Student: The target is a polymerase beta nucleotidyltransferase domain-containing protein from the Patescibacteria group: MLNKNIIGQINKIVFRFLDPKRDKVFIFGSRASDKAMKFSDIDIGIETKRKIRGSTIEEIKELFEESDIPYTVDVVDFSDVSDKFKKVAKQKVIYLN

The starting nanobody, numbered sequentially, is: QVQLQESGGGLVQPGGSLRLSCTASESLDSIYILGWYRQISGKERELVARINTIIDFIDYSDSVKGRFTITRDNTKNTVYLQMNSLKRGDTAVYYCNAIAFEGGGLEEIWGQGTQVTVSS

Folding the sequences together gives this model.
């Protein structure tokens, strides 16, 4: 479940590397719909016109793995996905900014 | 569950100003994202302004930047939208929106909407 502590950690980790003025960040997929699963994952999307290095994405993922968040957190750079994927994934999102 | 009540809509001439208010039924401390959206007749609901309360960041749509200002008053559990230099294209139903911490998760709440009409 996405409680205040977990959301706080997500914001802290993500915006350590990303700029809320330039980078759009959101939660997407089935976790945005509150549908419960056995291994509830959190999917974070990044949409930006500037170039984000793959190493930055991996650093963000590593910080999530090192955190005490009890869910698997995935990070997806939407500049690297198909338009078809974007349409499906963004049917329901929760924007952080 | 948090409830949102809008007020302040009305009829105004081009170039005029209005201030919209949205009062929450609970403390704004329980709210993660606060915002205003609008629906122009025949179009989909669109973002006007949004506050992320954790990082204190405000996002405005390009169409309203420099003209509209979102603010909040935590002592009144109220968020405001100050709308200046209104144009006919700002005519819409304006909705207050919140993403709140409820029952160990996030819940999205919408107000009932308030009509803003910019016309001579």
């Amino acid at each position: 479940m996405l409680n205040k502590n977990i959301i706080g950690q997500i914001n802290k980790i993500v915006f350590r590397f990303l700029d809320p003025k330039r980078d759009k960040v959101f939660i997407f997929g089935s976790r945005a719909s509150d549908k419960a699963m056995k291994f509830s994952d959190i999917d974070i999307g990044i949409e930006t016109k500037r170039k984000i290095r793959g190493s930055t994405i991996e650093e963000i993922k590593e910080l999530f793995e090192e955190s005490d968040i009890p869910y698997t957190v995935d990070v997806v750079d939407f500049s690297d996905v198909s338009d078809k994927f974007k349409k499906v994934a963004k049917q329901k999102v929760i924007y952080l900014n | 569950q948090v409830q949102l009540q809008e007020s302040g809509g009305g009829l105004v001439q081009p170039g005029g100003s209005l201030r919209l208010s949205c009062t929450a039924s609970e403390s704004l401390d329980s709210i993660y994202i606060l915002g205003w959206y609008r629906q122009i007749s025949g179009k989909e609901r669109e973002l006007v302004a949004r506050i992320n309360t954790i990082i204190d960041f405000i996002d405005y749509s390009d169409s309203v930047k420099g003209r509209f200002t979102i603010t909040r008053d935590n002592t009144k559990n109220t968020v405001y939208l100050q709308m200046n230099s209104l144009k006919r294209g700002d005519t819409a139903v304006y909705y207050c929106n919140a993403i709140a911490f409820e029952g160990g998760g996030l819940e999205e709440i919408w107000g009932q909407g308030t009509q803003v009409t910019v016309s001579s």

Tutor: Every structure and binding outcome here is predicted, not measured.

Student: The first step is Y32S with F57L. What do those binder residues touch?

Tutor: Tyr32 contacts target Ile7 and hydrogen-bonds to Asn11; Phe57 rests on target Pro20, Lys21 and Asn97. Predicted binding is greatly reduced, so the start remains the incumbent. No reliable pose emerges. Losing both rings probably removes too much contact surface.

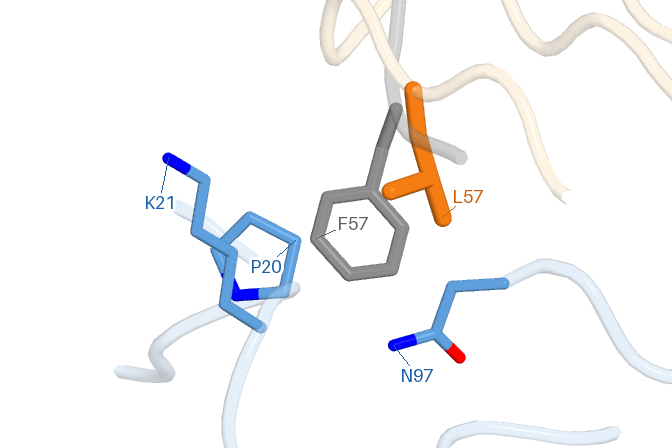
F57L beside target Pro20, Lys21 and Asn97, with the old side chain gray, the new orange and the target blue. Throughout, dashed lines are the polar contacts of just the one model drawn; the text counts only contacts that most of the models share.

Student: What about Y32F with F101V?

Tutor: Besides Tyr32's contacts, this involves Phe101, against target Asn3, Lys4 and Ile7. The variant is a better predicted binder and becomes the incumbent. Phe32 meets target Ile7 and Leu96, while Val101 keeps Asn3 and Ile7. Tyrosine's hydrogen bond appears dispensable on this greasy patch, though either mutation could supply the gain.

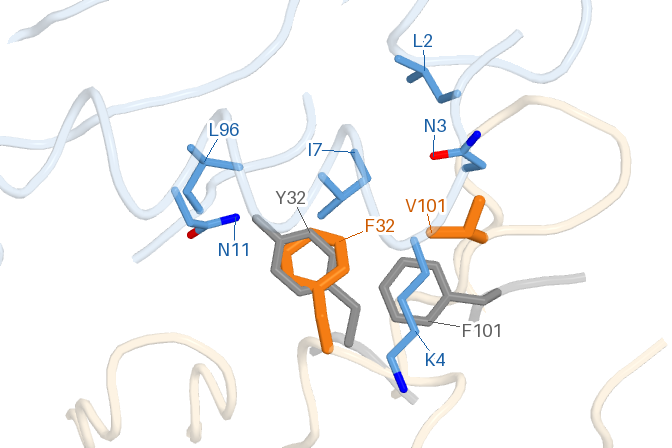
Y32F and F101V near target Asn3, Ile7, Asn11 and Leu96.

Student: And I33T, R50H and N52M?

Tutor: Ile33 touches target Leu96. Arg50 hydrogen-bonds to the target backbone at Tyr95 and Asn97, and Asn52 to Asn11 and the Leu96 backbone. Predicted affinity falls sharply. Thr33 gains a bond to that backbone, but His50 and Met52 only pack, at target Asn97, with Met52 also reaching Phe15 and Pro20. Packing seems a poor substitute for the lost hydrogen bonds.

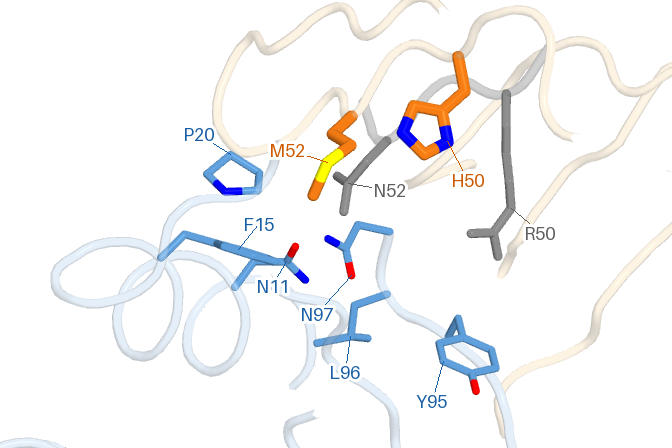
R50H and N52M near target Asn11, Phe15, Tyr95, Leu96 and Asn97.

Student: How do D29A, F32L and N52D fare?

Tutor: Asp29 grazes target Lys4, Phe32 covers Ile7 and Leu96, and Asn52 links Asn11 with Leu96. This design is far less likely to bind, by the model, and has no trustworthy pose. Aspartate lacks asparagine's hydrogen-bond donor, a plausible but unisolated cause.

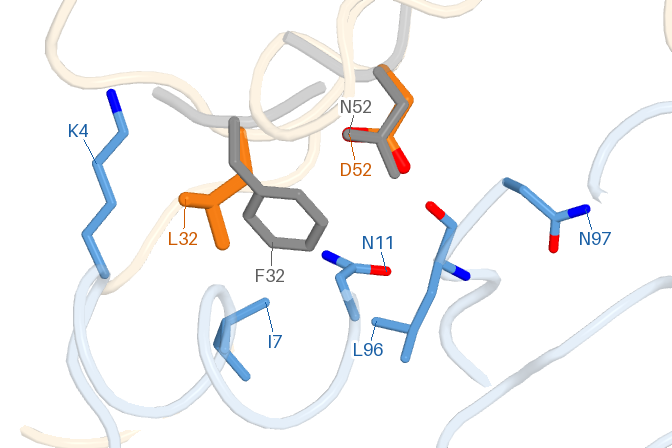
F32L and N52D near target Ile7, Asn11 and Leu96.

Student: Suppose F32L comes with G104Q and L106F?

Tutor: Phe32 sits as before. Gly104 pairs backbone to backbone with target Met1 and Leu2, and Leu106 nestles against Leu2, Ile7 and Ile94. The result is a much poorer predicted binder. Leu32 trades target Leu96 for Lys4, Phe106 adds Ile27, and Gln104 turns to bond with Arg31. These new contacts may not repay the lost backbone pairing.

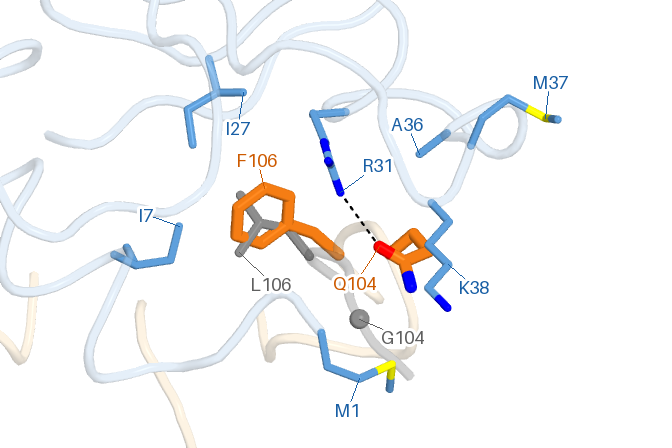
G104Q and L106F near target Met1, Ile7, Ile27 and Arg31.

Student: What happens with I33Y and G104A?

Tutor: Ile33 leans on target Leu96, and Gly104 pairs with Met1 and Leu2. Predicted binding drops steeply. Ala104 keeps the pairing and Tyr33 adds a bond to target Asn11, but binder Phe32 leaves Leu96 and Arg50 loses its Asn97 bond. The larger tyrosine may disturb its neighbors.

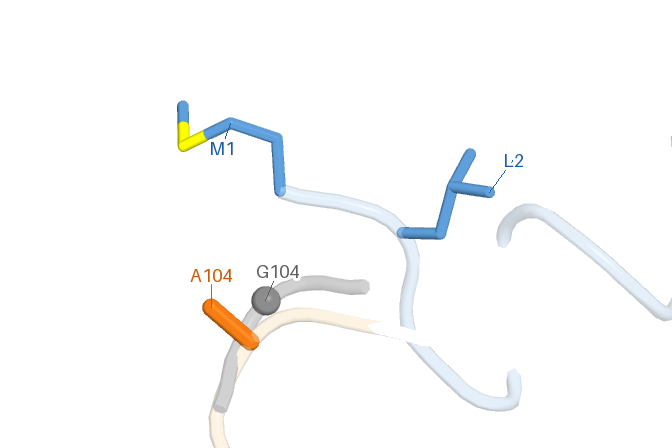
G104A beside target Met1 and Leu2.

Student: Then F57Q with G104M?

Tutor: Phe57 covers target Pro20, Lys21 and Asn97; Gly104 holds the target's first residues. Predicted affinity falls a long way, and the model finds no dependable pose. Both the ring's flat surface and glycine's flexibility may be missed.

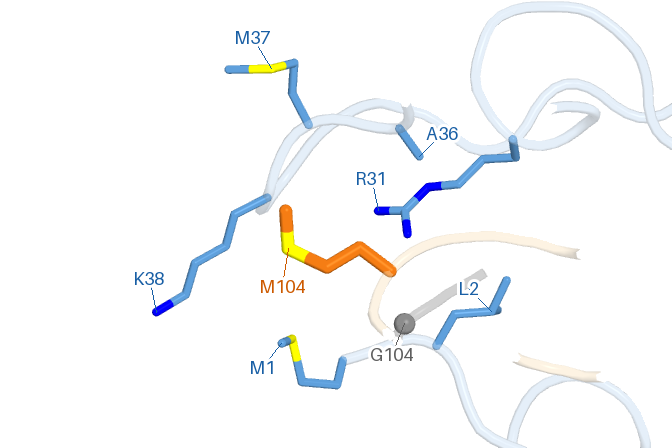
G104M near target Met1, Leu2 and Arg31.

Student: What of I99V, A100G and G105L?

Tutor: Ile99 touches target Ile94, Ala100 has no lasting contact, and Gly105 brushes Leu2. Predicted binding is improved, and all three mutations enter the incumbent. Their own contacts hardly change, but binder Leu106 now reaches target Ile27, while Phe32 leaves Leu96. Perhaps the CDR3 loop settles more favorably.

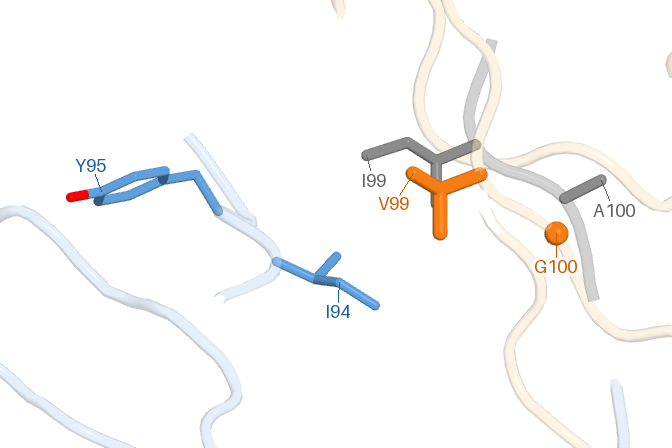
I99V and A100G near target Ile94 and Tyr95.

Student: How about I55T with L106A?

Tutor: Ile55 lies on target Phe15 and Pro20, and Leu106 among Leu2, Ile7, Ile27 and Ile94. Binding becomes much less likely, by the model. Thr55 only skims target Asn11 and Phe15, and Ala106 hardly reaches Leu2 and Ile94. Both hydrophobic patches are probably left underfilled.

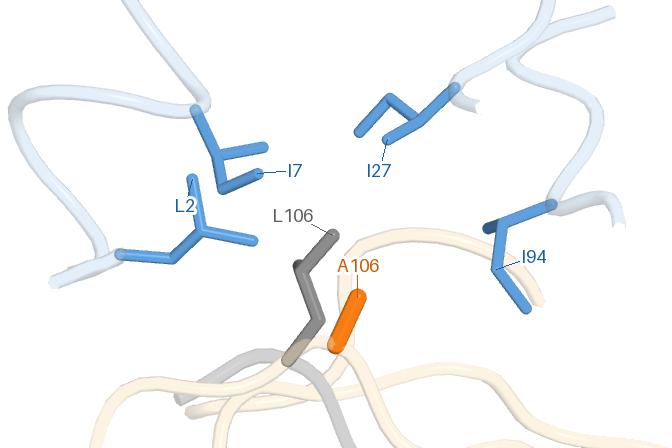
L106A amid target Leu2, Ile7, Ile27 and Ile94.

Student: And N52E with L105Q?

Tutor: Asn52 bonds to target Asn11 and the Leu96 backbone, while Leu105 just brushes Leu2. This is a far poorer predicted binder, without a credible pose. Since Leu105 touches so little, suspicion falls on Glu52, which is longer, charged and unable to donate a hydrogen bond.

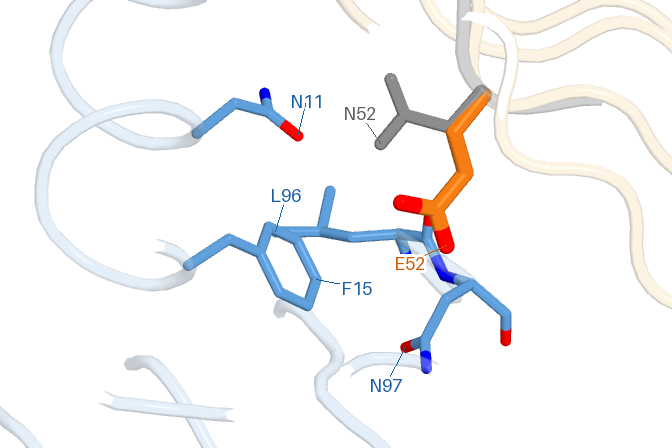
N52E, laid onto the incumbent's pose, near target Asn11, Phe15, Leu96 and Asn97.

Student: What do D59G and L105D do?

Tutor: Asp59 forms a salt bridge with target Lys24, and Leu105 again grazes Leu2. Predicted affinity rises, making this the incumbent. Gly59 has no steady contact, but Asp105 forms a salt bridge with target Arg31. Putting an acid beside that arginine plausibly helps, although the mutations are not separated.

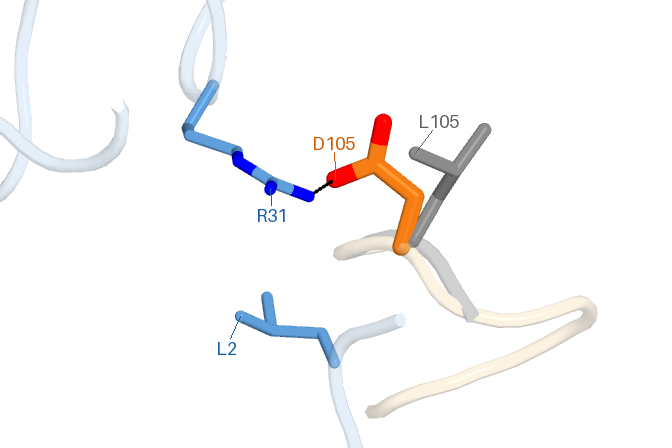
L105D near target Leu2 and Arg31.

Student: Now N52Q, G104L and D105H?

Tutor: Asn52 bonds to target Asn11 and Leu96, Gly104 to Leu2, and Asp105 pairs with Arg31. Predicted binding is heavily reduced. Gln52 preserves its hydrogen bonds, but Leu104 merely rests on target Met1, and His105 makes only glancing contacts around Arg31. The lost backbone pairing and salt bridge are the likelier causes.

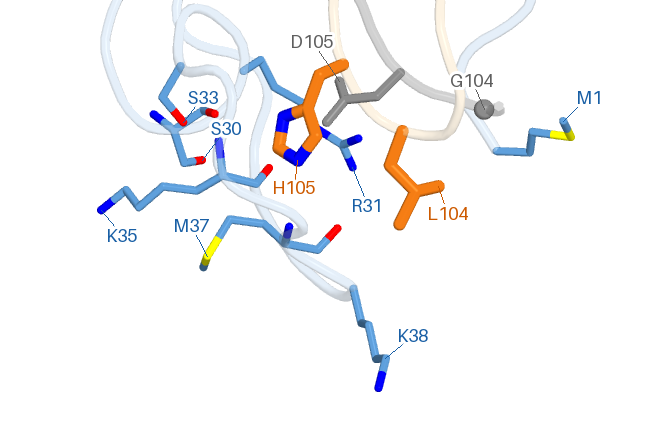
G104L and D105H near target Met1, Arg31, Ser33 and Lys35.

Student: Where do S30T, F57W and L106H lead?

Tutor: Ser30 skims target Lys4, Phe57 covers Pro20, Lys21 and Asn97, and Leu106 fills the hydrophobic cluster around Ile27. The variant is less likely to bind, by the model. Thr30 and Trp57 keep the old contacts, but His106 only grazes target Met1, and the pose shifts. Polar histidine seems ill suited to the cluster.

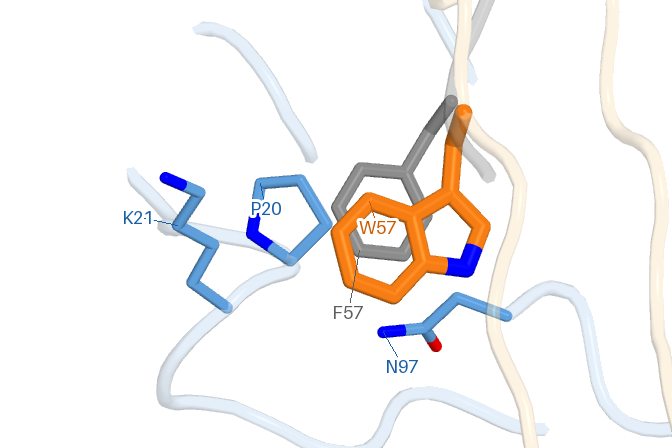
F57W beside target Pro20, Lys21 and Asn97.

Student: What about G104I with L106M?

Tutor: Gly104 pairs with target Leu2, which Leu106 touches along with Ile7, Ile27 and Ile94. Predicted affinity falls. Ile104 loses the pairing, brushing target Asn3, Arg31 and Tyr71, while Met106 retains only the isoleucines. Releasing Leu2 may be the cost.

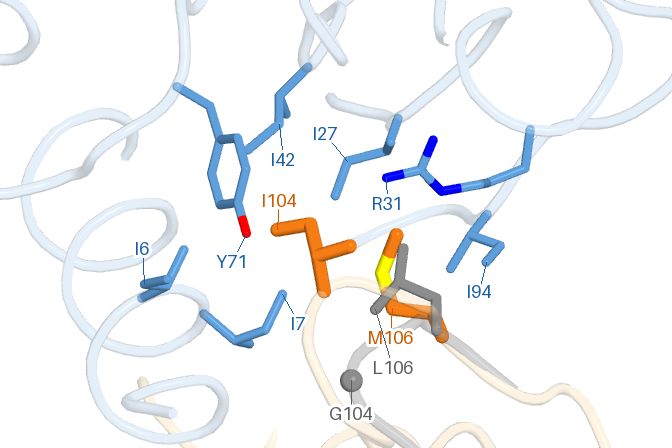
G104I and L106M near target Ile7, Ile27, Arg31, Tyr71 and Ile94.

Student: And R50T, I54M and G104M?

Tutor: Arg50 lies on target Tyr95 and bonds to the Asn97 backbone, though close to the like-charged Lys24. Ile54 spans the target helix at Ile7, Gly8, Asn11 and Lys12, and Gly104 pairs with Leu2. This makes a much poorer predicted binder. Thr50 merely touches target Asn97, Met54 exchanges Lys12 for Lys4, and Met104 rests on Met1. Lost hydrogen bonds probably outweigh any relief from repulsion.

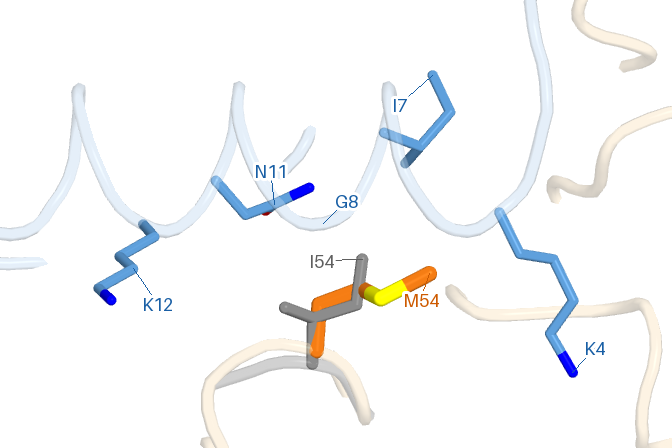
I54M beside target Lys4, Ile7, Gly8, Asn11 and Lys12.

Student: How do V99F, G103N and G104I turn out?

Tutor: Val99 touches target Ile94, Gly103 grazes Met1, and Gly104 bonds to Leu2. Predicted binding is greatly reduced. Phe99 spreads over target Ile7, Ile27, Ile94 and Leu96, but the pose moves, and neither Asn103 nor Ile104 holds a contact. The ring may intrude on space its neighbors need, and the backbone pairing is again lost.

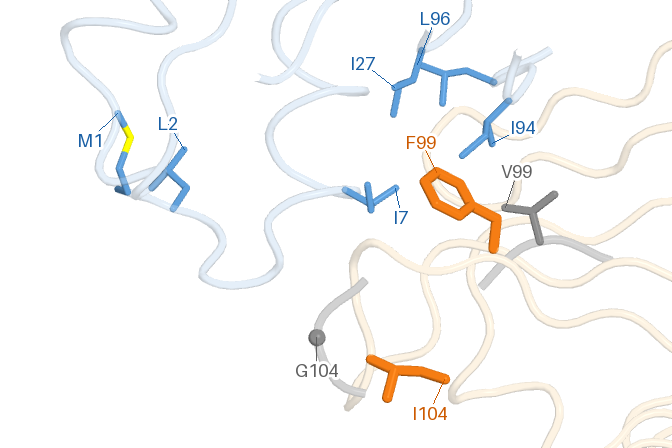
V99F and G104I near target Leu2, Ile7, Ile27, Ile94 and Leu96.

Student: Which design is best overall?

Tutor: The one carrying Y32F, F101V, I99V, A100G, D59G and G105D, the last by way of leucine. It is a far better predicted binder than the start, with a confidently modelled interface: QVQLQESGGGLVQPGGSLRLSCTASESLDSIFILGWYRQISGKERELVARINTIIDFIGYSDSVKGRFTITRDNTKNTVYLQMNSLKRGDTAVYYCNAVGVEGGDLEEIWGQGTQVTVSS

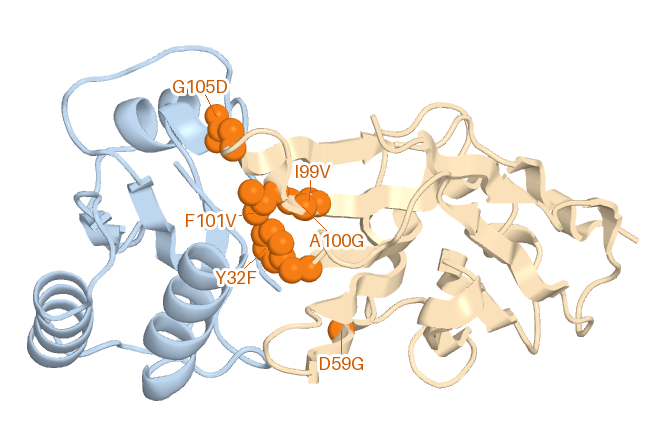
The final complex, target pale blue and binder pale orange, with side chains that differ from the start as orange spheres.

Student: What does this target want from a binder?

Tutor: The predictions favor hydrophobic cover held in place by hydrogen bonds to the target's backbone. Binder Leu106 fills the cluster of target Leu2, Ile7, Ile27 and Ile94, accompanied by compact valines at 99 and 101. Binder Phe32 and Ile54 cover target Ile7, Ile33 meets Leu96, Ile55 lies on Phe15, and Phe57 offers a ring to Pro20.

For polar contacts, they favor binder Arg50 bonding to target Asn97, Asn52 linking Asn11 and Leu96, and Gly104 pairing with Leu2. Binder Asp105 and Glu108 supply acids for target Arg31 and Lys92, whereas the salt bridge to Lys24 appears expendable.

They disfavor replacing binder Gly104 or Asn52, removing the rings at 32 and 57, and putting small or polar residues at 106. Every step changes several positions, so each preference remains an inference.